Nanobody design notes: the HEPN domain-containing protein from Nostocales

The target here is a HEPN domain-containing protein from Nostocales, an order of cyanobacteria, and the chain used may be only one domain of it. Target sequence: MEDYQAAFMERHTDTETLNPIRKIGAMHFGGVTIECLLKAIICNTLPGVTSQNLRTHSYAELLKQHNKLKSKIDNFSEVRKWLDQVENPMGQHFIDMRYSGIEPDELNYKRWLHAYQSIKSWLLRQATQL

The binder is a nanobody of 117 residues, numbered straight along the chain rather than by an antibody scheme. Starting design: EVQLVESGGGLVQTGGSLRLSCTASGSISRFKAMGWYRQVPGTQYELVAGITSTGSTNYEDSVKGRFTISRDNAKNTLYLQMNSLKPEDTGMYYCAGRYRRTGENSWGQGTQVTVSS

The two are predicted to dock like this:
């Protein structure tokens, strides 16, 4: 059985190891980190959901599983912006970053890193409240 | 292993109410989350309502405002109060709990709810 909380922690460590040197890899793994955190929240707060139900890289599809969390995100435009930035760094989905060889410029990377840190902290706070 | 047994289903007219109960054979504090699923024959199971050990609730959009999930830890019982019932609410209703320690799910056998026109 998948352990999404452990996966979140391992992928966050990977992201921090790659940052700031390996920016493409950091953006890719940062997206995977938040995917794992969403999956962990869903599995920790709802009965019956299995890893089979969660086989997607789409944050929108994951949030459909958890109406309460979806509503919280939809009600705060800043949180929505952070989530969208992490899902779609440089205008493409984070999972597709694994096929990219084009480095982000420093401004775009700093914006991404801020969004990543912000959404991660926000989601962790929601996990303690749910 | 905690066993879950549903009761309270039945036949009711549109606009009516039912209260489903899910009685556990042991402490429901062993679950980090509990909830109700339903299935209309030929369709996928859908989560109707969920509740965490801290009392945070989650509802499917089509039942929000009409259904209320609650739990009574002293009686080791989960409830679903269903008001303003519609024919679309017809289905088999299952109680589920996710274990705190393992993350595994426990399921009841289901109770039938039928809403007539």
């Amino acid at each position: 059985m998948e352990d999404y909380q452990a996966a979140f922690m391992e992928r966050h460590t990977d992201t921090e190891t790659l940052n700031p040197i390996r920016k493409i890899g950091a953006m890719h793994f940062g997206g995977v980190t938040i995917e794992c955190l969403l999956k962990a929240i869903i599995c920790n707060t709802l009965p019956g959901v299995t890893s089979q139900n969660l086989r997607t890289h789409s944050y929108a599809e994951l949030l459909k599983q958890h109406n309460k969390l979806k509503s919280k995100i939809d009600n705060f435009s800043e949180v929505r912006k952070w989530l969208d930035q992490v899902e779609n760094p440089m205008g493409q989905h984070f999972i597709d970053m694994r096929y990219s060889g084009i480095e982000p410029d420093e401004l775009n990377y700093k914006r991404w890193l801020h969004a990543y840190q912000s959404i991660k902290s926000w989601l962790l706070r929601q996990a303690t409240q749910l | 292993e905690v066993q879950l047994v549903e009761s309270g289903g039945g036949l009711v007219q549109t606009g009516g109410s039912l209260r489903l109960s899910c009685t556990a054979s042991g402490s429901i504090s062993r679950f980090k989350a509990m909830g109700w699923y339903r299935q209309v024959p030929g369709t996928q199971y859908e989560l109707v309502a969920g509740i965490t050990s801290t009392g945070s609730t989650n509802y499917e959009d089509s039942v929000k405002g009409r259904f209320t999930i609650s739990r009574d830890n002293a009686k080791n019982t989960l409830y679903l109060q269903m008001n303003s019932l519609k024919p679309e609410d017809t289905g088999m209703y299952y109680c589920a709990g996710r274990y705190r320690r393992t993350g595994e799910n426990s399921w009841g056998q289901g109770t039938q709810v039928t809403v007539s026109s």

All structures and outcomes on this page were computed by a structure prediction model, not measured, and real binding may differ. Edits were tried one after another on the best design so far, called the parent. An edit was kept only if it was predicted to beat the parent.

The starting design sat on three stretches of the target: residues 43 to 49, residues 66 to 68 and the chain's end at Leu130. All three of the nanobody's CDR loops took part. In CDR1, Lys32 hydrogen-bonded to the target's Asn44, and Ala33 lay against Thr45 and Leu46. In CDR2, Thr52 and Ser56 touched Leu130, the side chain of Thr54 bonded to that residue's backbone, and Asn58 reached into the stretch around His66, Asn67 and Lys68. In CDR3, the side chains of Arg98 and Asn105 bonded to backbone groups in the 43 to 49 stretch. The binder's framework residues Tyr37, Leu47 and Trp107 added contacts with Leu46, Pro47 and Gly48.

The first round took the edit R98I, in CDR3. Arg98 had hydrogen-bonded through its side chain to the backbone of the target's Cys43, Leu46 and Val49, and had also lain against Cys43 and Pro47. In the R98I variant, recognition of the target was predicted to be much poorer than in the parent. The model settled on no reliable placement, so no new contacts can be read. Isoleucine has no charge and cannot make side-chain hydrogen bonds, which probably left those backbone groups unsatisfied.

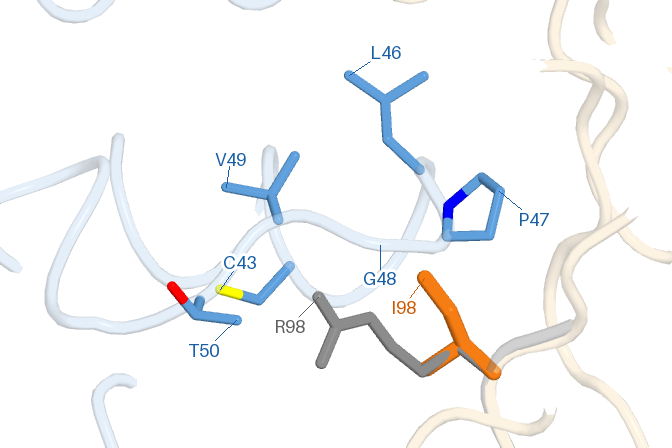
Close-up of R98I laid onto the earlier design's pose, with the old side chain in gray, the new one in orange and the target's Cys43, Leu46, Pro47, Gly48, Val49 and Thr50 in blue. Each close-up shows one of several predicted models, with close polar atoms joined by dashes; the discussion ignores those that don't recur across predictions.

The next round moved to CDR1 with A33Y. The small side chain of Ala33 had rested on the target's Thr45 and Leu46. Note: A33Y is expected to weaken the complex with the target, and by a wide margin. Again the model was unsure how the two proteins would fit together. The likely reason is size, since a large aromatic ring had to go where a single methyl group had been.

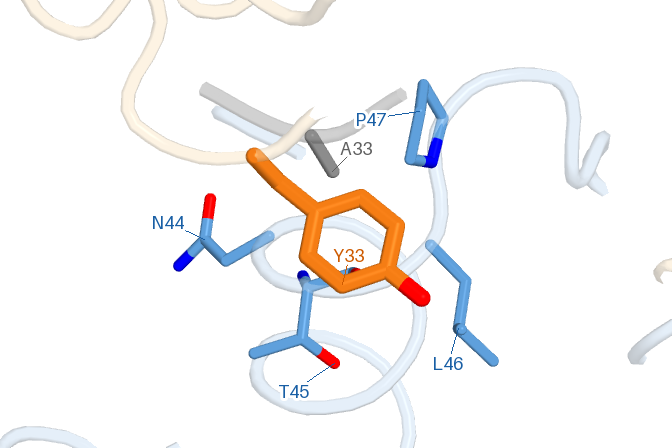
Close-up of A33Y with the target's Asn44, Thr45, Leu46 and Pro47.

Y59N followed, near the end of CDR2. Tyr59 had bonded to the target's Asn67 through its own backbone, while its side chain made no listed contact. The Y59N variant's predicted affinity for the target decreased, though less drastically than in the two rounds before. The backbone bond to Asn67 was still there, so the contacts do not explain the loss. The aromatic ring may have mattered within the nanobody itself.

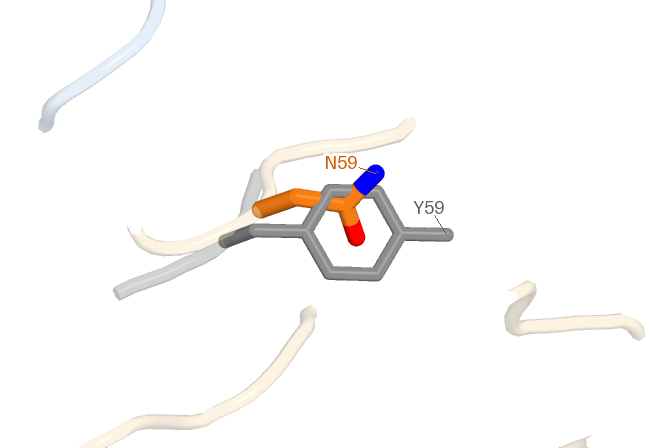
Close-up of Y59N, where no target residue lies close enough to be drawn.

N58Q was a subtle edit one position earlier. Asn58 had been the busiest residue of CDR2: it touched the target's Leu46 and Lys68, and its side chain bonded to His66 and to the backbone of Asn67 and Lys68. In the N58Q variant, recognition of the target was predicted to be far poorer than in the parent. Gln58 kept its bonds to His66 and to the backbone of Asn67, and still touched Leu46, but it lost both the contact and the bond with Lys68. Glutamine carries the same amide on a longer chain, so the extra length probably spoiled a close fit.

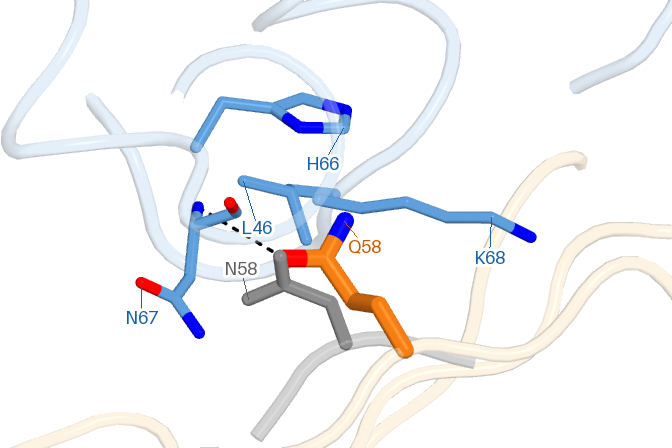
Close-up of N58Q with the target's Leu46, His66, Asn67 and Lys68.

G103V tested a CDR3 position with no steady target contact of its own. Note: G103V is expected to weaken the complex with the target severely. The model gave no dependable interface for it. Glycine has no side chain and allows the backbone unusual freedom, whereas valine is branched and more restricted, so the edit may have disturbed the shape of the loop.

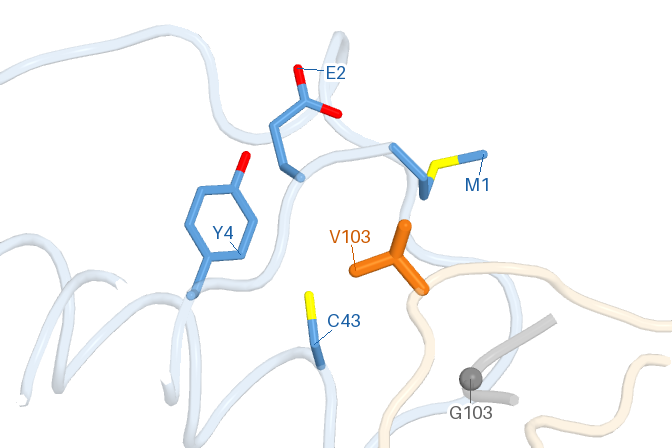
Close-up of G103V with the target's Met1, Glu2, Tyr4 and Cys43.

The following round returned to position 33 with A33P. In the parent, this was still the alanine resting on the target's Thr45 and Leu46. The A33P variant's predicted affinity for the target increased, and the edit was carried into the parent. Pro33 touched Asn44 and Pro47 as well as Thr45 and Leu46. Nearby, Lys32 gave up its bond to Asn44 and bonded instead to the backbone of Leu130. Two other bonds went: the one from the backbone of Thr57 to Lys68, and the one from Arg98 to the backbone of Leu46. The wider nonpolar contact of a compact ring is a plausible reason for the gain.

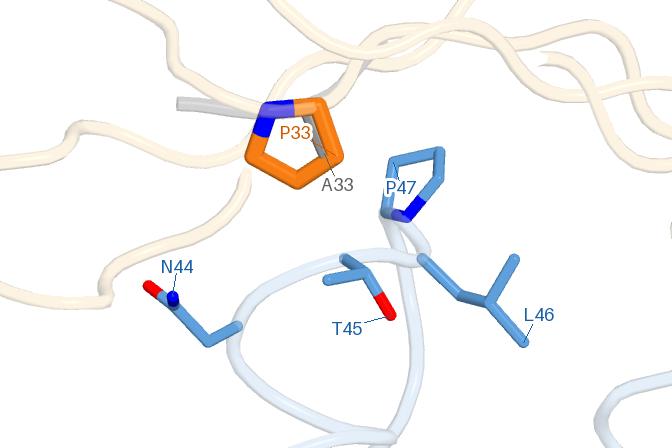
Close-up of A33P with the target's Asn44, Thr45, Leu46 and Pro47.

S56Y came next, in CDR2. Ser56 had made a small contact with the target's Leu130. In the S56Y variant, recognition of the target was predicted to be much poorer than in the parent. No trustworthy arrangement came out of the model, so it is unknown what Tyr56 would touch. A bulky ring in place of a very small side chain was probably too much for this spot.

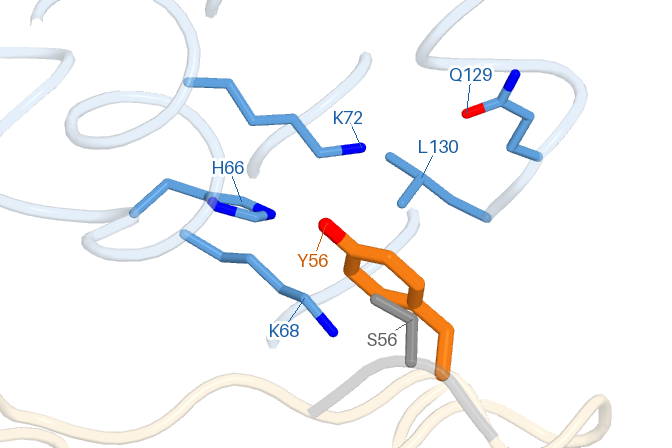
Close-up of S56Y with the target's His66, Lys68, Lys72, Gln129 and Leu130.

N105Y took the same kind of step in CDR3. The side chain of Asn105 had bonded to the backbone of the target's Gly48 and lain against that residue. Note: N105Y is expected to weaken the complex with the target greatly. The predicted placement was too uncertain to read. Tyrosine can still form hydrogen bonds, so its bulk is the likelier problem.

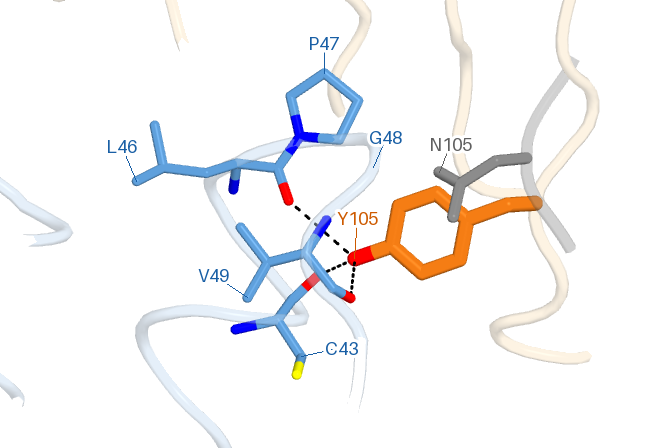
Close-up of N105Y with the target's Cys43, Leu46, Pro47, Gly48 and Val49.

T52L replaced a small polar residue of CDR2 with a nonpolar one. Thr52 had touched the target's Thr45 and Leu130. The T52L variant's predicted affinity for the target decreased sharply. Leu52 touched the same two residues, and the neighboring Ser56 gained a bond to Lys68 while losing its contact with Leu130. Lys32, however, lost its bond to the backbone of Leu130, and Pro33 no longer touched Asn44. The larger, nonpolar side chain may have pushed its neighbors out of place, though the contacts alone hardly account for so large a drop.

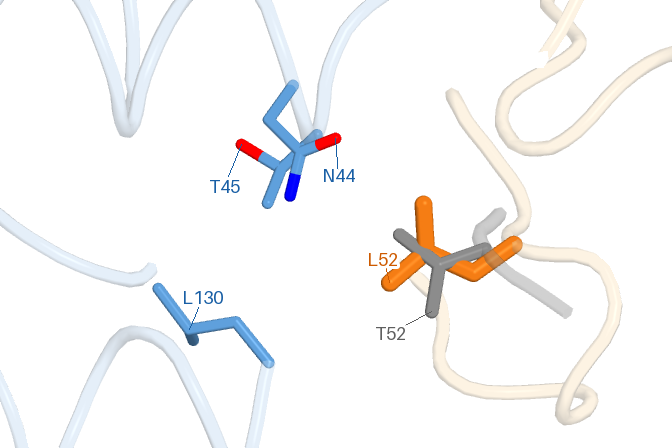
Close-up of T52L with the target's Asn44, Thr45 and Leu130.

S56F put a different aromatic residue at position 56, where the parent's Ser56 touched the target's Leu130. In the S56F variant, recognition of the target was again predicted to be far poorer than in the parent. The model could not place this complex with confidence either. Phenylalanine is about as large as tyrosine but lacks the hydroxyl, so the shared bulk is the simplest explanation for both results.

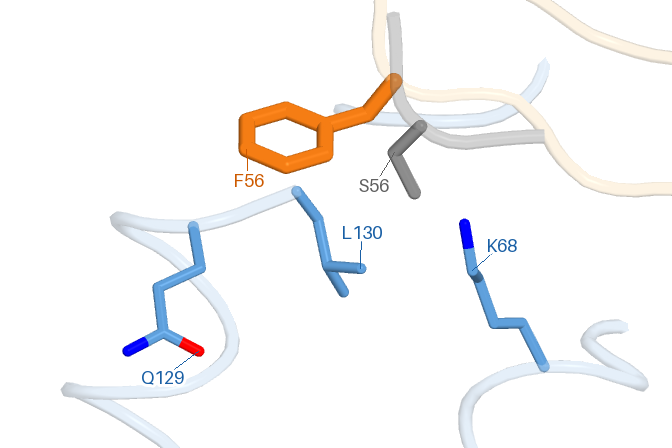
Close-up of S56F with the target's Lys68, Gln129 and Leu130.

N105D went back to the CDR3 position that bonds to the backbone of the target's Gly48. Asparagine and aspartate are nearly the same size, but aspartate carries a negative charge. Note: N105D is expected to strengthen the complex with the target, and it joined A33P in the parent. Asp105 kept the bond to the backbone of Gly48 but no longer lay against that residue, while Arg98 shifted its contact from Cys43 to Pro47. These changes are too small to explain the gain. What can be said is that the new residue preserved both the size and the hydrogen bond of the old one.

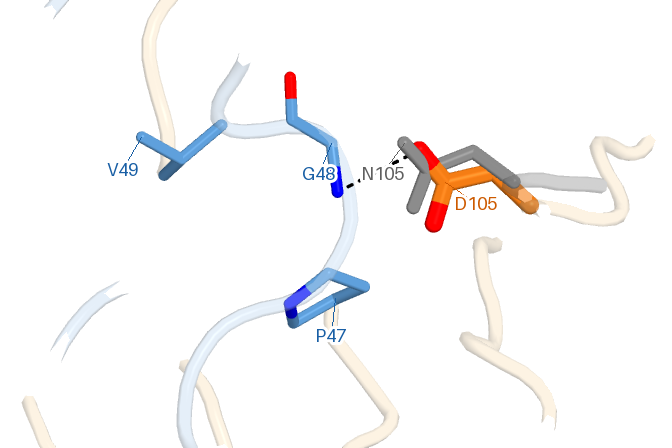
Close-up of N105D with the target's Pro47, Gly48 and Val49.

P33L tested whether another nonpolar residue could replace the proline, which touched the target's Asn44, Thr45, Leu46 and Pro47. The P33L variant's predicted affinity for the target fell steeply. No firm pose emerged. Leucine is nonpolar too, so that property alone does not seem to be enough here; its longer, more flexible side chain may fit less well.

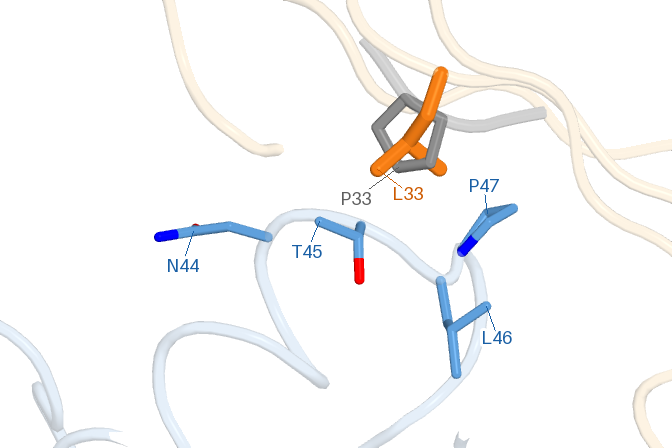
Close-up of P33L with the target's Asn44, Thr45, Leu46 and Pro47.

M34F was made next door, where Met34 only grazed the target's Pro47. In the M34F variant, recognition of the target was predicted to be much poorer than in the parent. The model offered no interface worth reading. With so little direct contact to lose, the cause may lie inside the nanobody, where a rigid ring could pack differently from methionine's flexible chain.

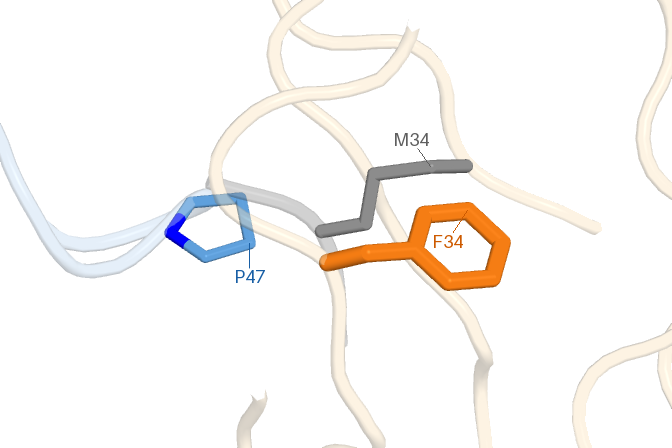
Close-up of M34F with the target's Pro47.

P33V offered position 33 a more compact nonpolar side chain than leucine. The proline it replaced still touched the target's Asn44, Thr45, Leu46 and Pro47. Note: P33V is expected to weaken the complex with the target by a large margin. Once more the model was not sure of the arrangement. Valine is close to proline in size but lacks the ring that stiffens the backbone, so that stiffness may be part of what proline brings.

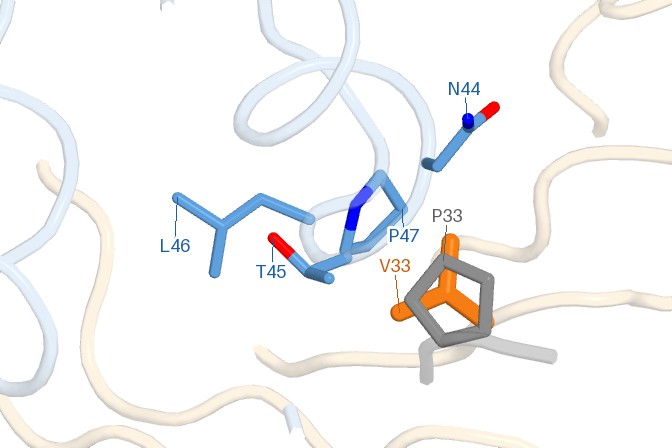
Close-up of P33V with the target's Asn44, Thr45, Leu46 and Pro47.

G35L changed the last of these neighboring CDR1 positions. Gly35 made only a marginal contact with the target's Pro47. The G35L variant's predicted affinity for the target decreased greatly. Its placement was left unresolved. Adding a sizeable side chain where there had been none probably crowded the surroundings.

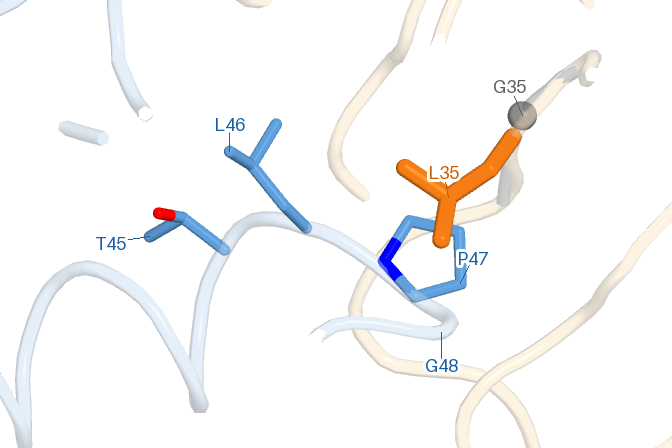
Close-up of G35L laid onto the earlier design's pose, with the target's Thr45, Leu46, Pro47 and Gly48.

P33S tried a small polar residue in place of the proline and its contacts with the target's Asn44, Thr45, Leu46 and Pro47. In the P33S variant, recognition of the target was predicted to be far poorer than in the parent. The model produced no pose to rely on. Serine gives up both the nonpolar surface and the ring, and either loss could have contributed.

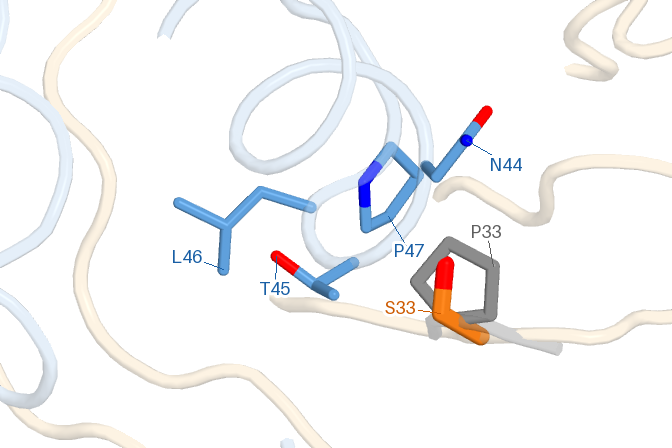
Close-up of P33S with the target's Asn44, Thr45, Leu46 and Pro47.

S56D brought a small, negatively charged residue to position 56, where Ser56 touched the target's Leu130 and the positively charged Lys68 was close by. Note: S56D is expected to weaken the complex with the target considerably. Asp56 did form a salt bridge with Lys68 and still touched Leu130, but the binder's Lys32 lost its bond to the backbone of Leu130. The listed contacts do not explain so large a loss; evidently a salt bridge in the model was no guarantee of a better design.

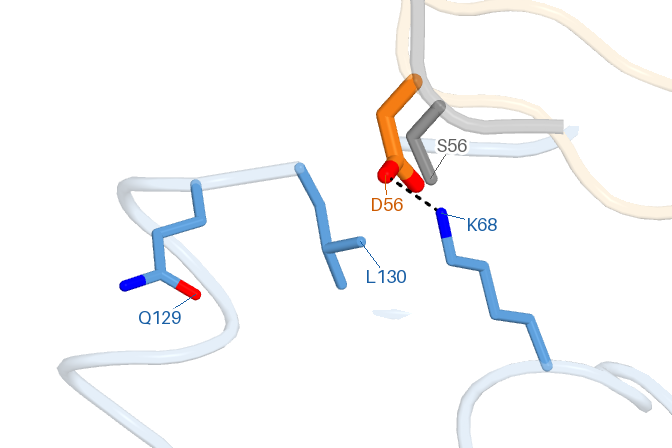
Close-up of S56D with the target's Lys68, Gln129 and Leu130.

K32F removed the lysine whose side chain bonded to the backbone of the target's Leu130. The K32F variant's predicted affinity for the target decreased by a large margin. Phe32 made no steady contact with the target. Elsewhere, Arg98 gained a bond to the backbone of Leu46 but lost its bond to the backbone of Val49 and its contact with Pro47, and Trp107 came away from Gly48. Phenylalanine has neither charge nor hydrogen-bonding groups in its side chain, so it could not replace what lysine did.

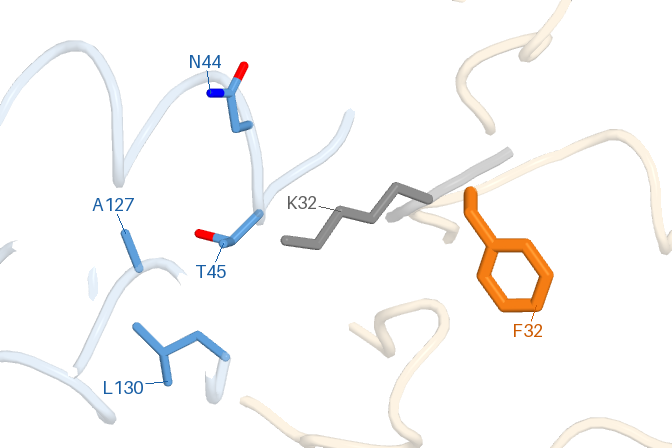
Close-up of K32F with the target's Asn44, Thr45, Ala127 and Leu130.

The best design overall was therefore the parent carrying A33P and N105D, predicted to be far better than the starting design. Final design: EVQLVESGGGLVQTGGSLRLSCTASGSISRFKPMGWYRQVPGTQYELVAGITSTGSTNYEDSVKGRFTISRDNAKNTLYLQMNSLKPEDTGMYYCAGRYRRTGEDSWGQGTQVTVSS

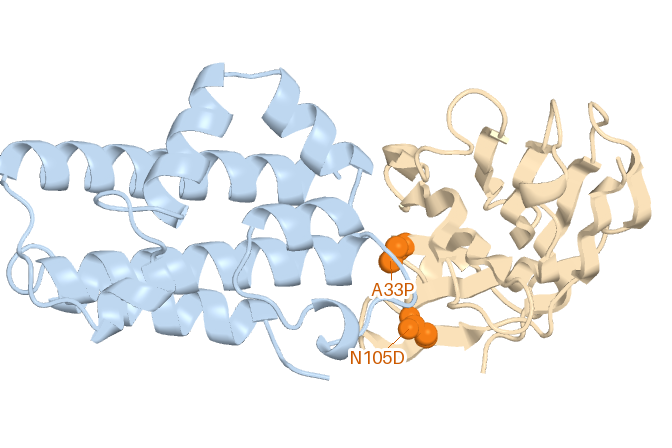
The whole final complex, with the target in pale blue, the binder in pale orange and the side chains that differ from the start as orange spheres.

What the predictions favor for this target is a close-fitting surface of mostly small or polar side chains, with a few nonpolar contacts around the target's Leu46 and Pro47. At position 33 they favor proline, which touches residues 44 to 47; alanine was workable but weaker, and tyrosine, leucine, valine and serine all fared badly. Position 105 wants a small side chain that can bond to the backbone of Gly48, with aspartate preferred to asparagine and tyrosine best avoided. Arg98 and Lys32 are worth keeping for their bonds to the target's backbone, since the nonpolar replacements tried there did poorly. In CDR2, Asn58 suits the stretch from His66 to Lys68 better than the longer glutamine, Thr52 is preferred to leucine, and Ser56 is best left alone, as neither aromatic rings nor a negative charge helped. Tyr59, Met34, Gly35 and Gly103 touch the target little or not at all through their side chains, yet the one replacement tried at each was unfavorable, so few direct contacts should not be read as freedom to change. Tyr37, Leu47, Thr54 and Trp107 also contribute contacts in the final model, but they were never varied, so their importance remains an assumption.